Q: What is the target, and where does the binder sit?

A: It is a response regulator from Hyphomicrobiales bacteria, and the binder, a nanobody, is modelled against a patch of helices, a strand and an adjoining loop. Every structure and outcome discussed here is computed rather than measured.

Q: The target sequence is: MNVRVLIVEDEFLIGLEISGQLADAGYAVVGPAPSVADALKLVSSPGCDMALLDVNLGSESSAPVAAALKARAIPFVVLSGYRERSLAGDFNGAEILGKPFRSADLLVACKRCIEGTADPR

The starting nanobody, our first template, is: QVQLVESGGGLVQAGGSLRLSCAASGSISSLAIRGWYRQAPGKQRELVAAINGKGETKYADSVKGRFTLSRDNAKNTVYLQMNSLKPEDTAVYYCNVLWVGFYWGQGTQVTVSS

Backbone model:
């Protein structure tokens, strides 16, 4: 029973690196989806248990993906550049992982994200 | 439900060439990343080459200029042309597809003798 992690990221190398790190840690990878449209398709089918969501996907914001995830009660971690201020709107309440991040920090964020939903105590 | 069939591995002398093929059976999203990884004994699996749905490619630094990844969408196949092979390229080579999960081939052995 592998936790399914949707990766929403438009940069090829970053998406590929995250995918490998998650798979090595035993997560089931969904994506990487490089656009809002592609991510929304994956949120619908096959779905995911959590997501890693880059704030910007080239020229578009990933806010619509955040909204879709919230509507389905799917938790997510926001991947944000060092220049990002406090995020608001559809990103509100999500843990923020600053780019660049180490693989260890990524895995801690994923574990923290899932523990909030997968093990209700 | 994707199955990957690899071919083209074998034994070759240093400086030689091999061409690996990875045919996919079943439906693959046009957005899927296709590629090749390799694993030498006692080492971690490493990326060799990958191509995304837009045709962007990534190569490991150790193979740049020697290896070329290509695809034939009509045959649902990716190829890895390996030129100027070195003994350090000796490994089991795995093709993969990444979209909803990592799908892996069974691996094909490449052995480069000095």
């Amino acid at each position: 029973m592998n936790v399914r992690v949707l990766i929403v990221e438009d940069e090829f190398l970053i998406g590929l690196e995250i995918s490998g790190q998650l798979a090595d840690a035993g997560y089931a990878v969904v994506g990487p989806a490089p656009s809002v449209a592609d991510a929304l398709k994956l949120v619908s089918s096959p779905g995911c248990d959590m997501a890693l969501l880059d704030v910007n996907l080239g020229s578009e914001s990933s806010a619509p993906v955040a909204a879709a995830l919230k509507a389905r009660a799917i938790p997510f971690v926001v991947l944000s550049g060092y220049r990002e201020r406090s995020l608001a709107g559809d990103f509100n309440g999500a843990e923020i992982l600053g780019k660049p991040f180490r693989s260890a920090d990524l895995l801690v964020a994923c574990k923290r994200c899932i523990e909030g939903t997968a093990d209700p105590r | 439900q994707v199955q990957l069939v690899e071919s083209g591995g074998g034994l070759v002398q240093a400086g030689g060439s091999l061409r690996l093929s990875c045919a996919a059976s079943g439906s693959i999203s046009s957005l899927a990343i296709r590629g090749w990884y390799r694993q030498a004994p006692g080492k971690q699996r490493e990326l060799v080459a990958a191509i995304n749905g837009k045709g962007e490619t990534k190569y490991a630094d150790s193979v740049k200029g020697r290896f070329t990844l290509s695809r034939d969408n009509a045959k649902n196949t990716v190829y890895l042309q390996m030129n100027s092979l070195k003994p350090e390229d000796t490994a089991v080579y795995y093709c993969n597809v990444l979209w909803v999960g990592f799908y892996w081939g069974q691996g094909t052995q490449v052995t480069v003798s000095s």

Numbering sequentially along each chain, rather than by an antibody scheme, what does Asn52His + Leu98Ser + Trp99Tyr do?

A: It is predicted to be very harmful. In CDR2, His52 still meets target Phe12. In CDR3, Tyr99 keeps tryptophan's backbone hydrogen bond to target Gly31 and its contact with Leu42. But Leu98 rests against target Val29 and Pro32, whereas the small, polar serine only grazes the surface. That lost packing is a plausible cause, though the changes are not separated.

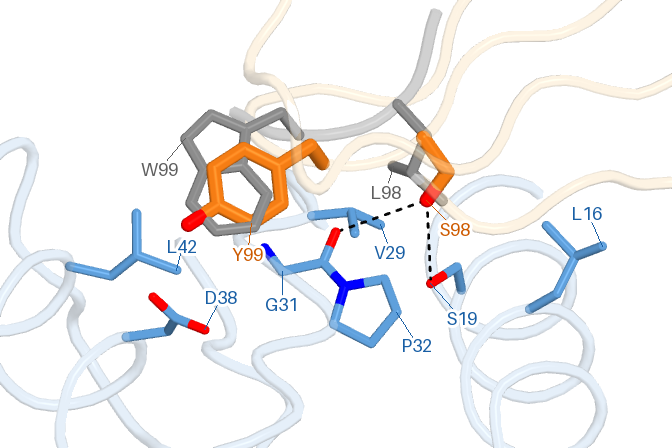
Trp99Tyr and Leu98Ser near target Val29, Gly31, Pro32 and Leu42, with old side chains gray, new ones orange and target residues blue. These views use one predicted model apiece and draw its polar contacts as dashes; the discussion ignores those that don't recur across predictions.

Q: What about Gly101Thr in CDR3?

A: This change alone is predicted to be severely harmful. Gly101 makes a backbone hydrogen bond with Val29 in the target's strand; with threonine, the nanobody has no reliable placement. Such a close backbone approach may leave little room for a side chain.

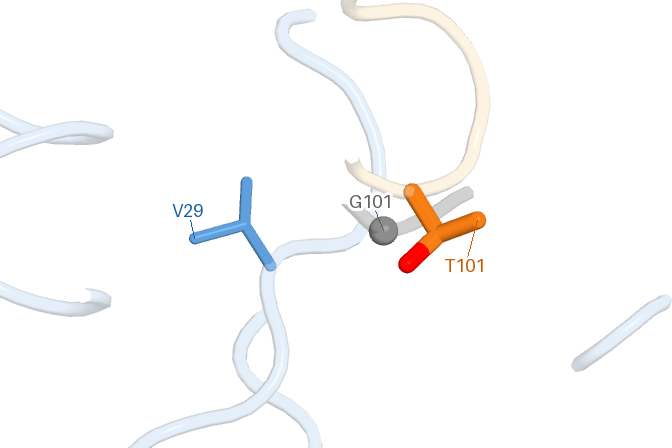
Gly101Thr beside target Val29.

Q: And Glu56Arg + Gly101Val + Phe102Asn?

A: Again the variant is predicted to be very harmful. In the template, Glu56 touches target Phe12, Gly101 bonds to target Val29, and Phe102 covers target Ser19, Gly20, Ala23 and Val29. The new contacts are too uncertain to read. Losing the glycine is a reasonable suspect, given the threonine result.

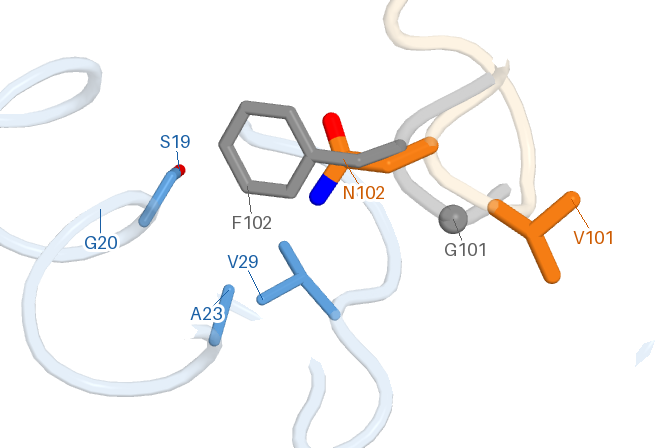
Phe102Asn and Gly101Val overlaid on the template's pose, near target Ser19, Gly20, Ala23 and Val29.

Q: How does Ile33Phe + Asn52Phe + Val100Trp fare?

A: It is predicted to be strongly harmful. Ile33, in CDR1, originally meets target Phe12, Leu16 and Pro32, while Asn52 meets target Phe12 and Val100 target Pro46. Three bulky aromatics may overcrowd this surface, but no dependable arrangement emerges to confirm that.

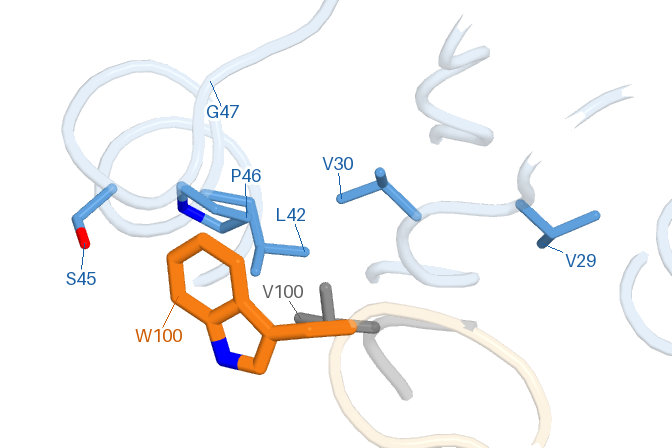
Val100Trp overlaid on the template's pose, near target Val30, Leu42 and Pro46.

Q: What does Glu56Val do in CDR2?

A: The change is predicted to be harmful. Glutamate lies against target Phe12, which valine hardly reaches. Its branched shape may suit this spot poorly: a more hydrophobic residue does not automatically pack better against a ring.

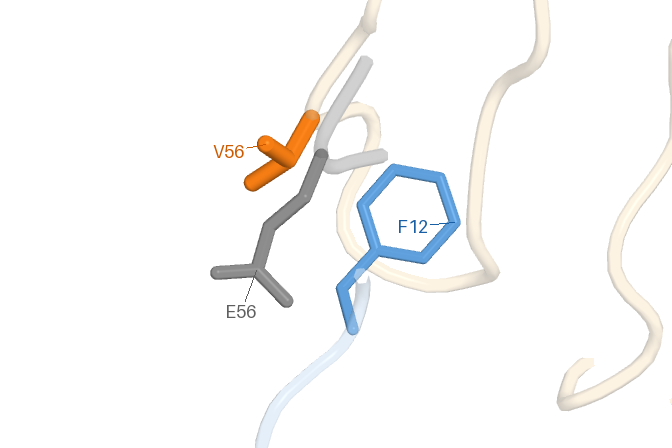
Glu56Val beside target Phe12.

Q: And Leu31Lys in CDR1?

A: That is predicted to be helpful, and the variant becomes the template. Leucine sits against target Asp38 with nothing to offer its negative charge. Lysine keeps the contact, adds a salt bridge and also leans on target Pro34. Its long carbon chain and positive tip probably suit both neighbours.

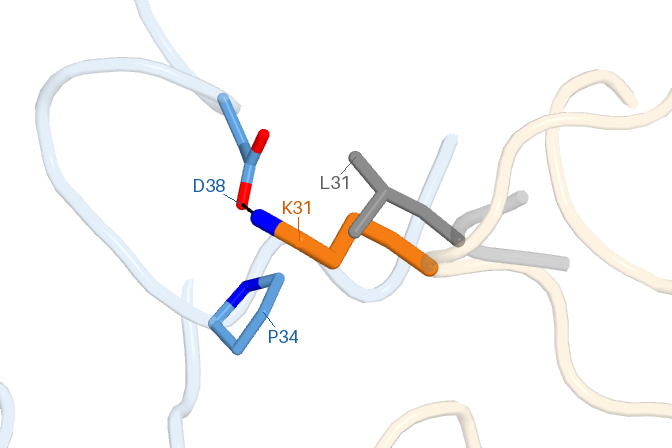
Leu31Lys with target Pro34 and Asp38.

Q: What happens with Phe102Gly in CDR3?

A: It is predicted to be harmless, but brings no clear gain, so the template keeps phenylalanine. The ring's contacts with target Ser19 and Ala23 disappear, and glycine just brushes target Val29. Binder Ala50 takes over from Ile33 against target Leu16, and Lys31 loses its packing against target Asp38. The ring seems dispensable in this setting.

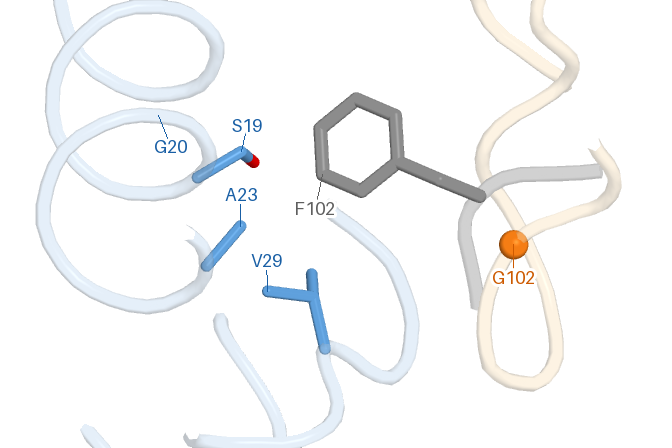
Phe102Gly near target Ser19, Gly20, Ala23 and Val29.

Q: What about Ile33Val + Lys58Tyr + Val100Leu?

A: Together they are predicted to be very harmful. The shorter Val33 keeps target Phe12 but loses Leu16 and Pro32. Position 58, in CDR2, trades target Phe12 and Leu13 for Leu16, and Leu100 only skims target Pro46 and Leu42. Trp99 also loses target Ala33. Thinner packing overall may be the cause, although Ala50 gains target Leu16.

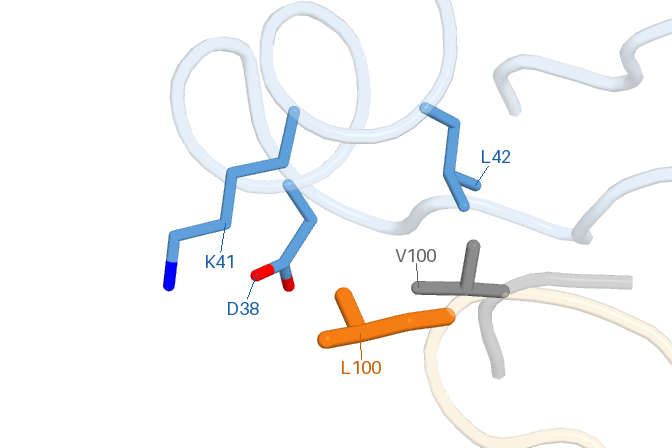
Val100Leu near target Asp38, Lys41 and Leu42, with the old binder overlaid on the new pose.

Q: And Ile28Val + Leu98Tyr + Val100Asn?

A: This set is predicted to be highly harmful, and yields no trustworthy complex. Ile28, in CDR1, has no steady target contact, while Leu98 sits on target Val29 and Pro32 and Val100 on target Pro46. Tyrosine might be too large for leucine's place, but no single change can be blamed.

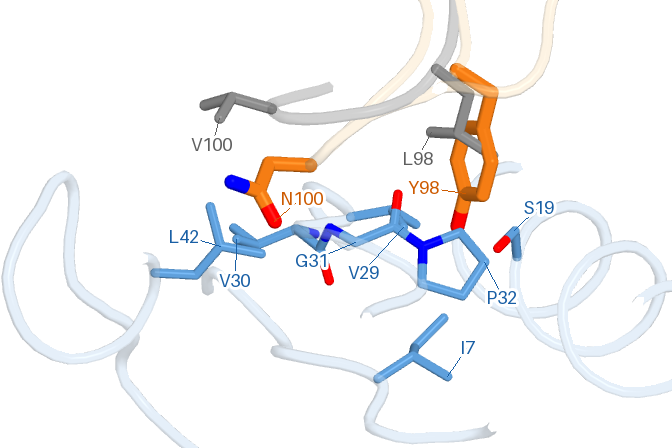
Leu98Tyr and Val100Asn overlaid on the template's pose, near target Val29, Gly31 and Pro32.

Q: How does Ile51Gly + Asn52Ile + Gly101Ala compare?

A: It is predicted to be very harmful, for reasons the contacts do not reveal. Position 51 still grazes target Phe12, position 52 still rests on it, Ala101 keeps the bond to target Val29, and Ala50 gains target Leu16. Removing Ile51's side chain might loosen CDR2, or alanine might strain CDR3.

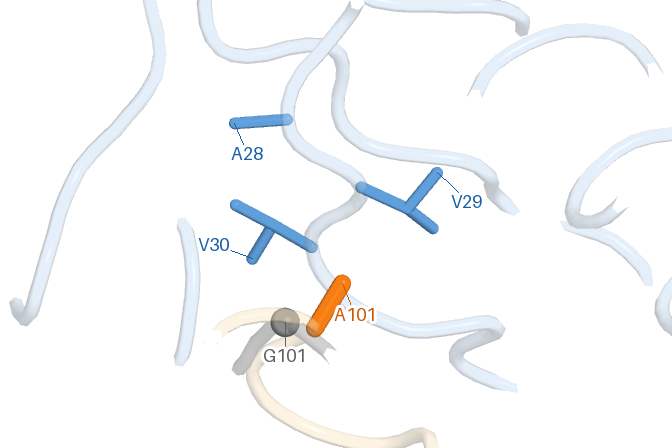
Gly101Ala beside target Ala28, Val29 and Val30.

Q: What comes of Ile33Ser + Lys58Tyr + Leu98Thr?

A: The combination is predicted to be harmful. Ser33 only brushes target Phe12 and Leu16, where isoleucine covers both and Pro32. Tyr58 keeps target Leu13 but loses Phe12. Thr98 exchanges packing on target Val29 and Pro32 for a hydrogen bond to the backbone of Gly31, which apparently cannot repay the lost hydrophobic contact.

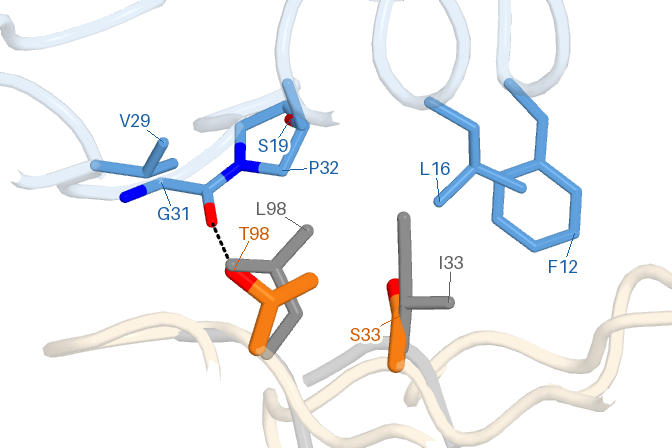
Leu98Thr and Ile33Ser near target Phe12, Leu16, Gly31 and Pro32.

Q: And Ala50Trp + Trp99Leu + Phe102Trp?

A: These are predicted to be severely harmful, leaving the nanobody's position uncertain. In the template, Ala50 meets target Phe12, Phe102 meets target Ser19 and Ala23, and Trp99 spans target Gly31, Ala33, Pro34, Asp38 and Leu42. Leucine probably cannot cover that area, and the new tryptophans may crowd the target's helix.

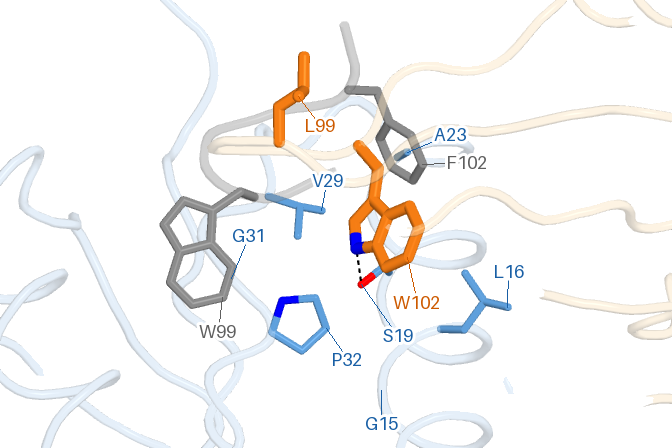
Phe102Trp and Trp99Leu near target Leu16, Ser19, Ala23 and Gly31.

Q: What about Ile51Ala + Asn52Tyr + Phe102Gly?

A: The variant is predicted to be very harmful. Originally Ile51 grazes target Phe12, Asn52 rests on it, and Phe102 meets target Ser19 and Ala23; afterwards there is no credible fit. Since Phe102Gly alone is tolerated, suspicion falls on the CDR2 changes or on the combination.

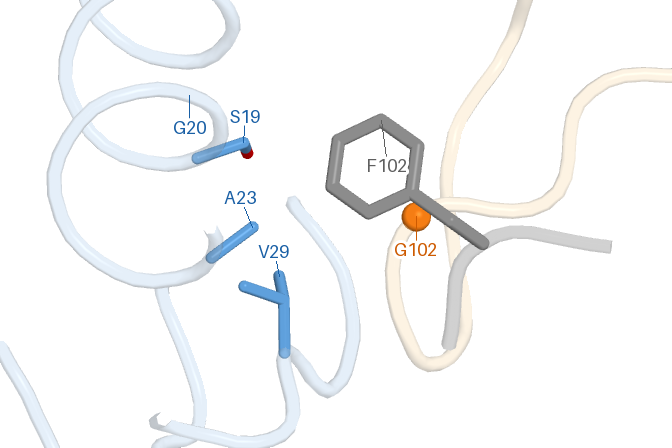
Phe102Gly with target Ser19, Gly20, Ala23 and Val29.

Q: How does Lys31Asn + Arg34Met + Val100Asn do?

A: It is predicted to be helpful, and all three changes enter the template. Asn31 stays against target Pro34 and replaces the salt bridge to Asp38 with a hydrogen bond. Binder position 34 has no steady target contact before or after. Asn100 gives up valine's contact with target Pro46 and bonds to the backbone of target Gly31 through both its own backbone and its side chain, while Trp99 loses its bond there.

Leu98 also shifts from target Val29 to Leu16 and Ser19, and Ile33 leaves target Pro32. The new bonds may anchor CDR3 better, but Val100Asn also appears in a harmful combination, so its own contribution is unresolved.

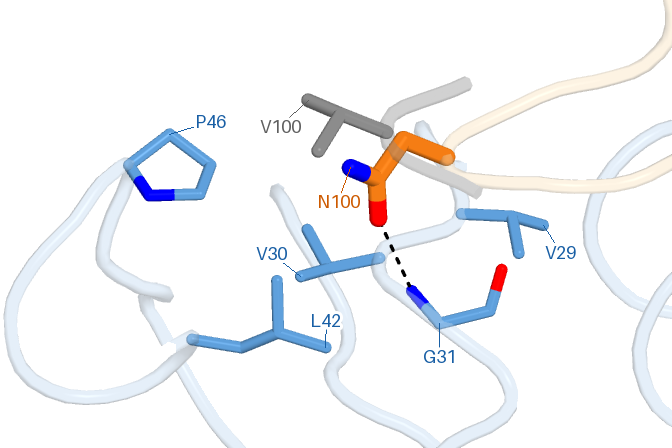
Val100Asn near target Val29, Gly31, Leu42 and Pro46.

Q: And Ala50Val + Asn52Asp + Glu56Ala, all in CDR2?

A: This trio is predicted to be helpful and is carried into the template. Ala50 by now only skims target Phe12 and Leu16, whereas valine sits firmly against both. Asp52 and Ala56 keep their predecessors' contact with target Phe12. Filling a small hydrophobic gap is a likely explanation, though valine's effect is not isolated.

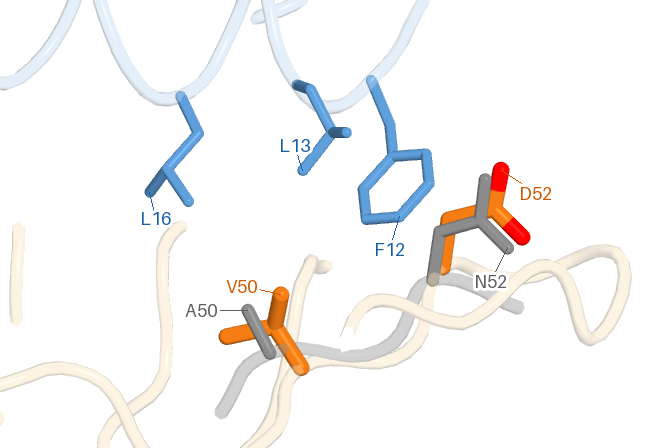
Ala50Val and Asn52Asp near target Phe12, Leu13 and Leu16.

Q: What does Phe102Tyr do?

A: Adding the hydroxyl is predicted to be harmful. Phenylalanine here contacts target Leu16, Ser19, Gly20 and Ala23. Tyrosine keeps Ser19 and Ala23 and hydrogen-bonds to Gly20's backbone, but both it and binder Val50 lose target Leu16. Satisfying the hydroxyl may pull the ring away from better packing.

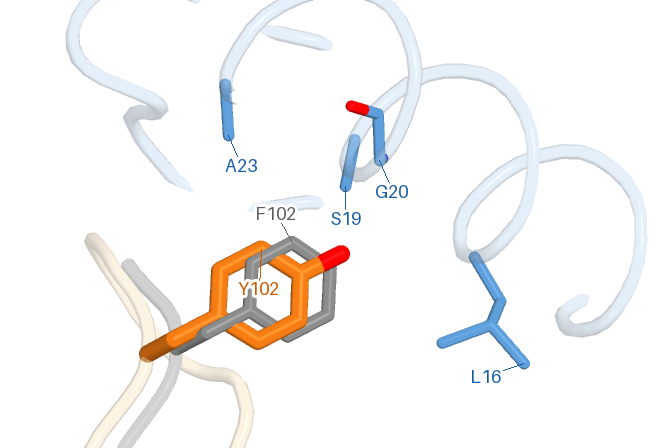
Phe102Tyr near target Leu16, Ser19, Gly20 and Ala23.

Q: Which design comes out best overall?

A: The one carrying Leu31Asn + Arg34Met + Ala50Val + Asn52Asp + Glu56Ala + Val100Asn. It is predicted to be far better than the start, with a confidently modelled interface. Its sequence is: QVQLVESGGGLVQAGGSLRLSCAASGSISSNAIMGWYRQAPGKQRELVAVIDGKGATKYADSVKGRFTLSRDNAKNTVYLQMNSLKPEDTAVYYCNVLWNGFYWGQGTQVTVSS

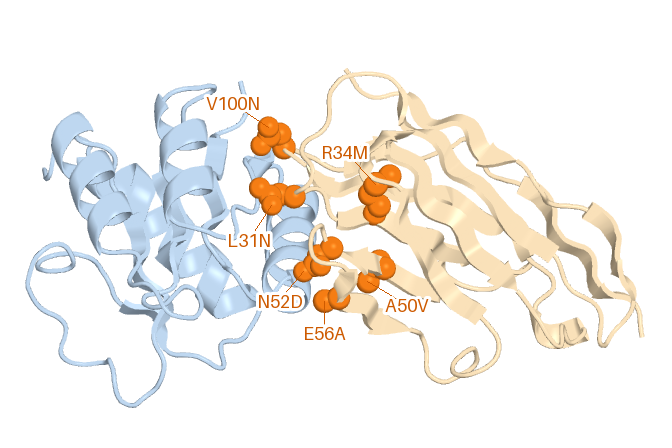
The whole final complex, with the target pale blue, the binder pale orange and side chains that differ from the start as orange spheres.

Q: What does this target want from a binder?

A: The predictions favor a CDR3 that bonds to the target's backbone, with Gly101 pairing with target Val29 and Asn100 with target Gly31. Around it, they favor Leu98 against target Leu16, Ser19 and Pro32, and the broad Trp99 over target Gly31 and Leu42. The target's hydrophobic Phe12 and Leu16 suit moderate aliphatic side chains such as binder Ile33 and Val50, with Asp52 and Ala56 alongside and Lys58 on target Leu13. Target Asp38 suits a positive or hydrogen-bonding partner at binder position 31. At binder position 102, phenylalanine is preferred to tyrosine, although glycine is tolerated in an earlier template.

The predictions argue against replacing Gly101 or putting valine at binder position 56. Less certainly, because the evidence comes from combined changes, they also disfavor shrinking Ile33, Ile51, Leu98 or Trp99, and crowding the interface with new aromatic rings.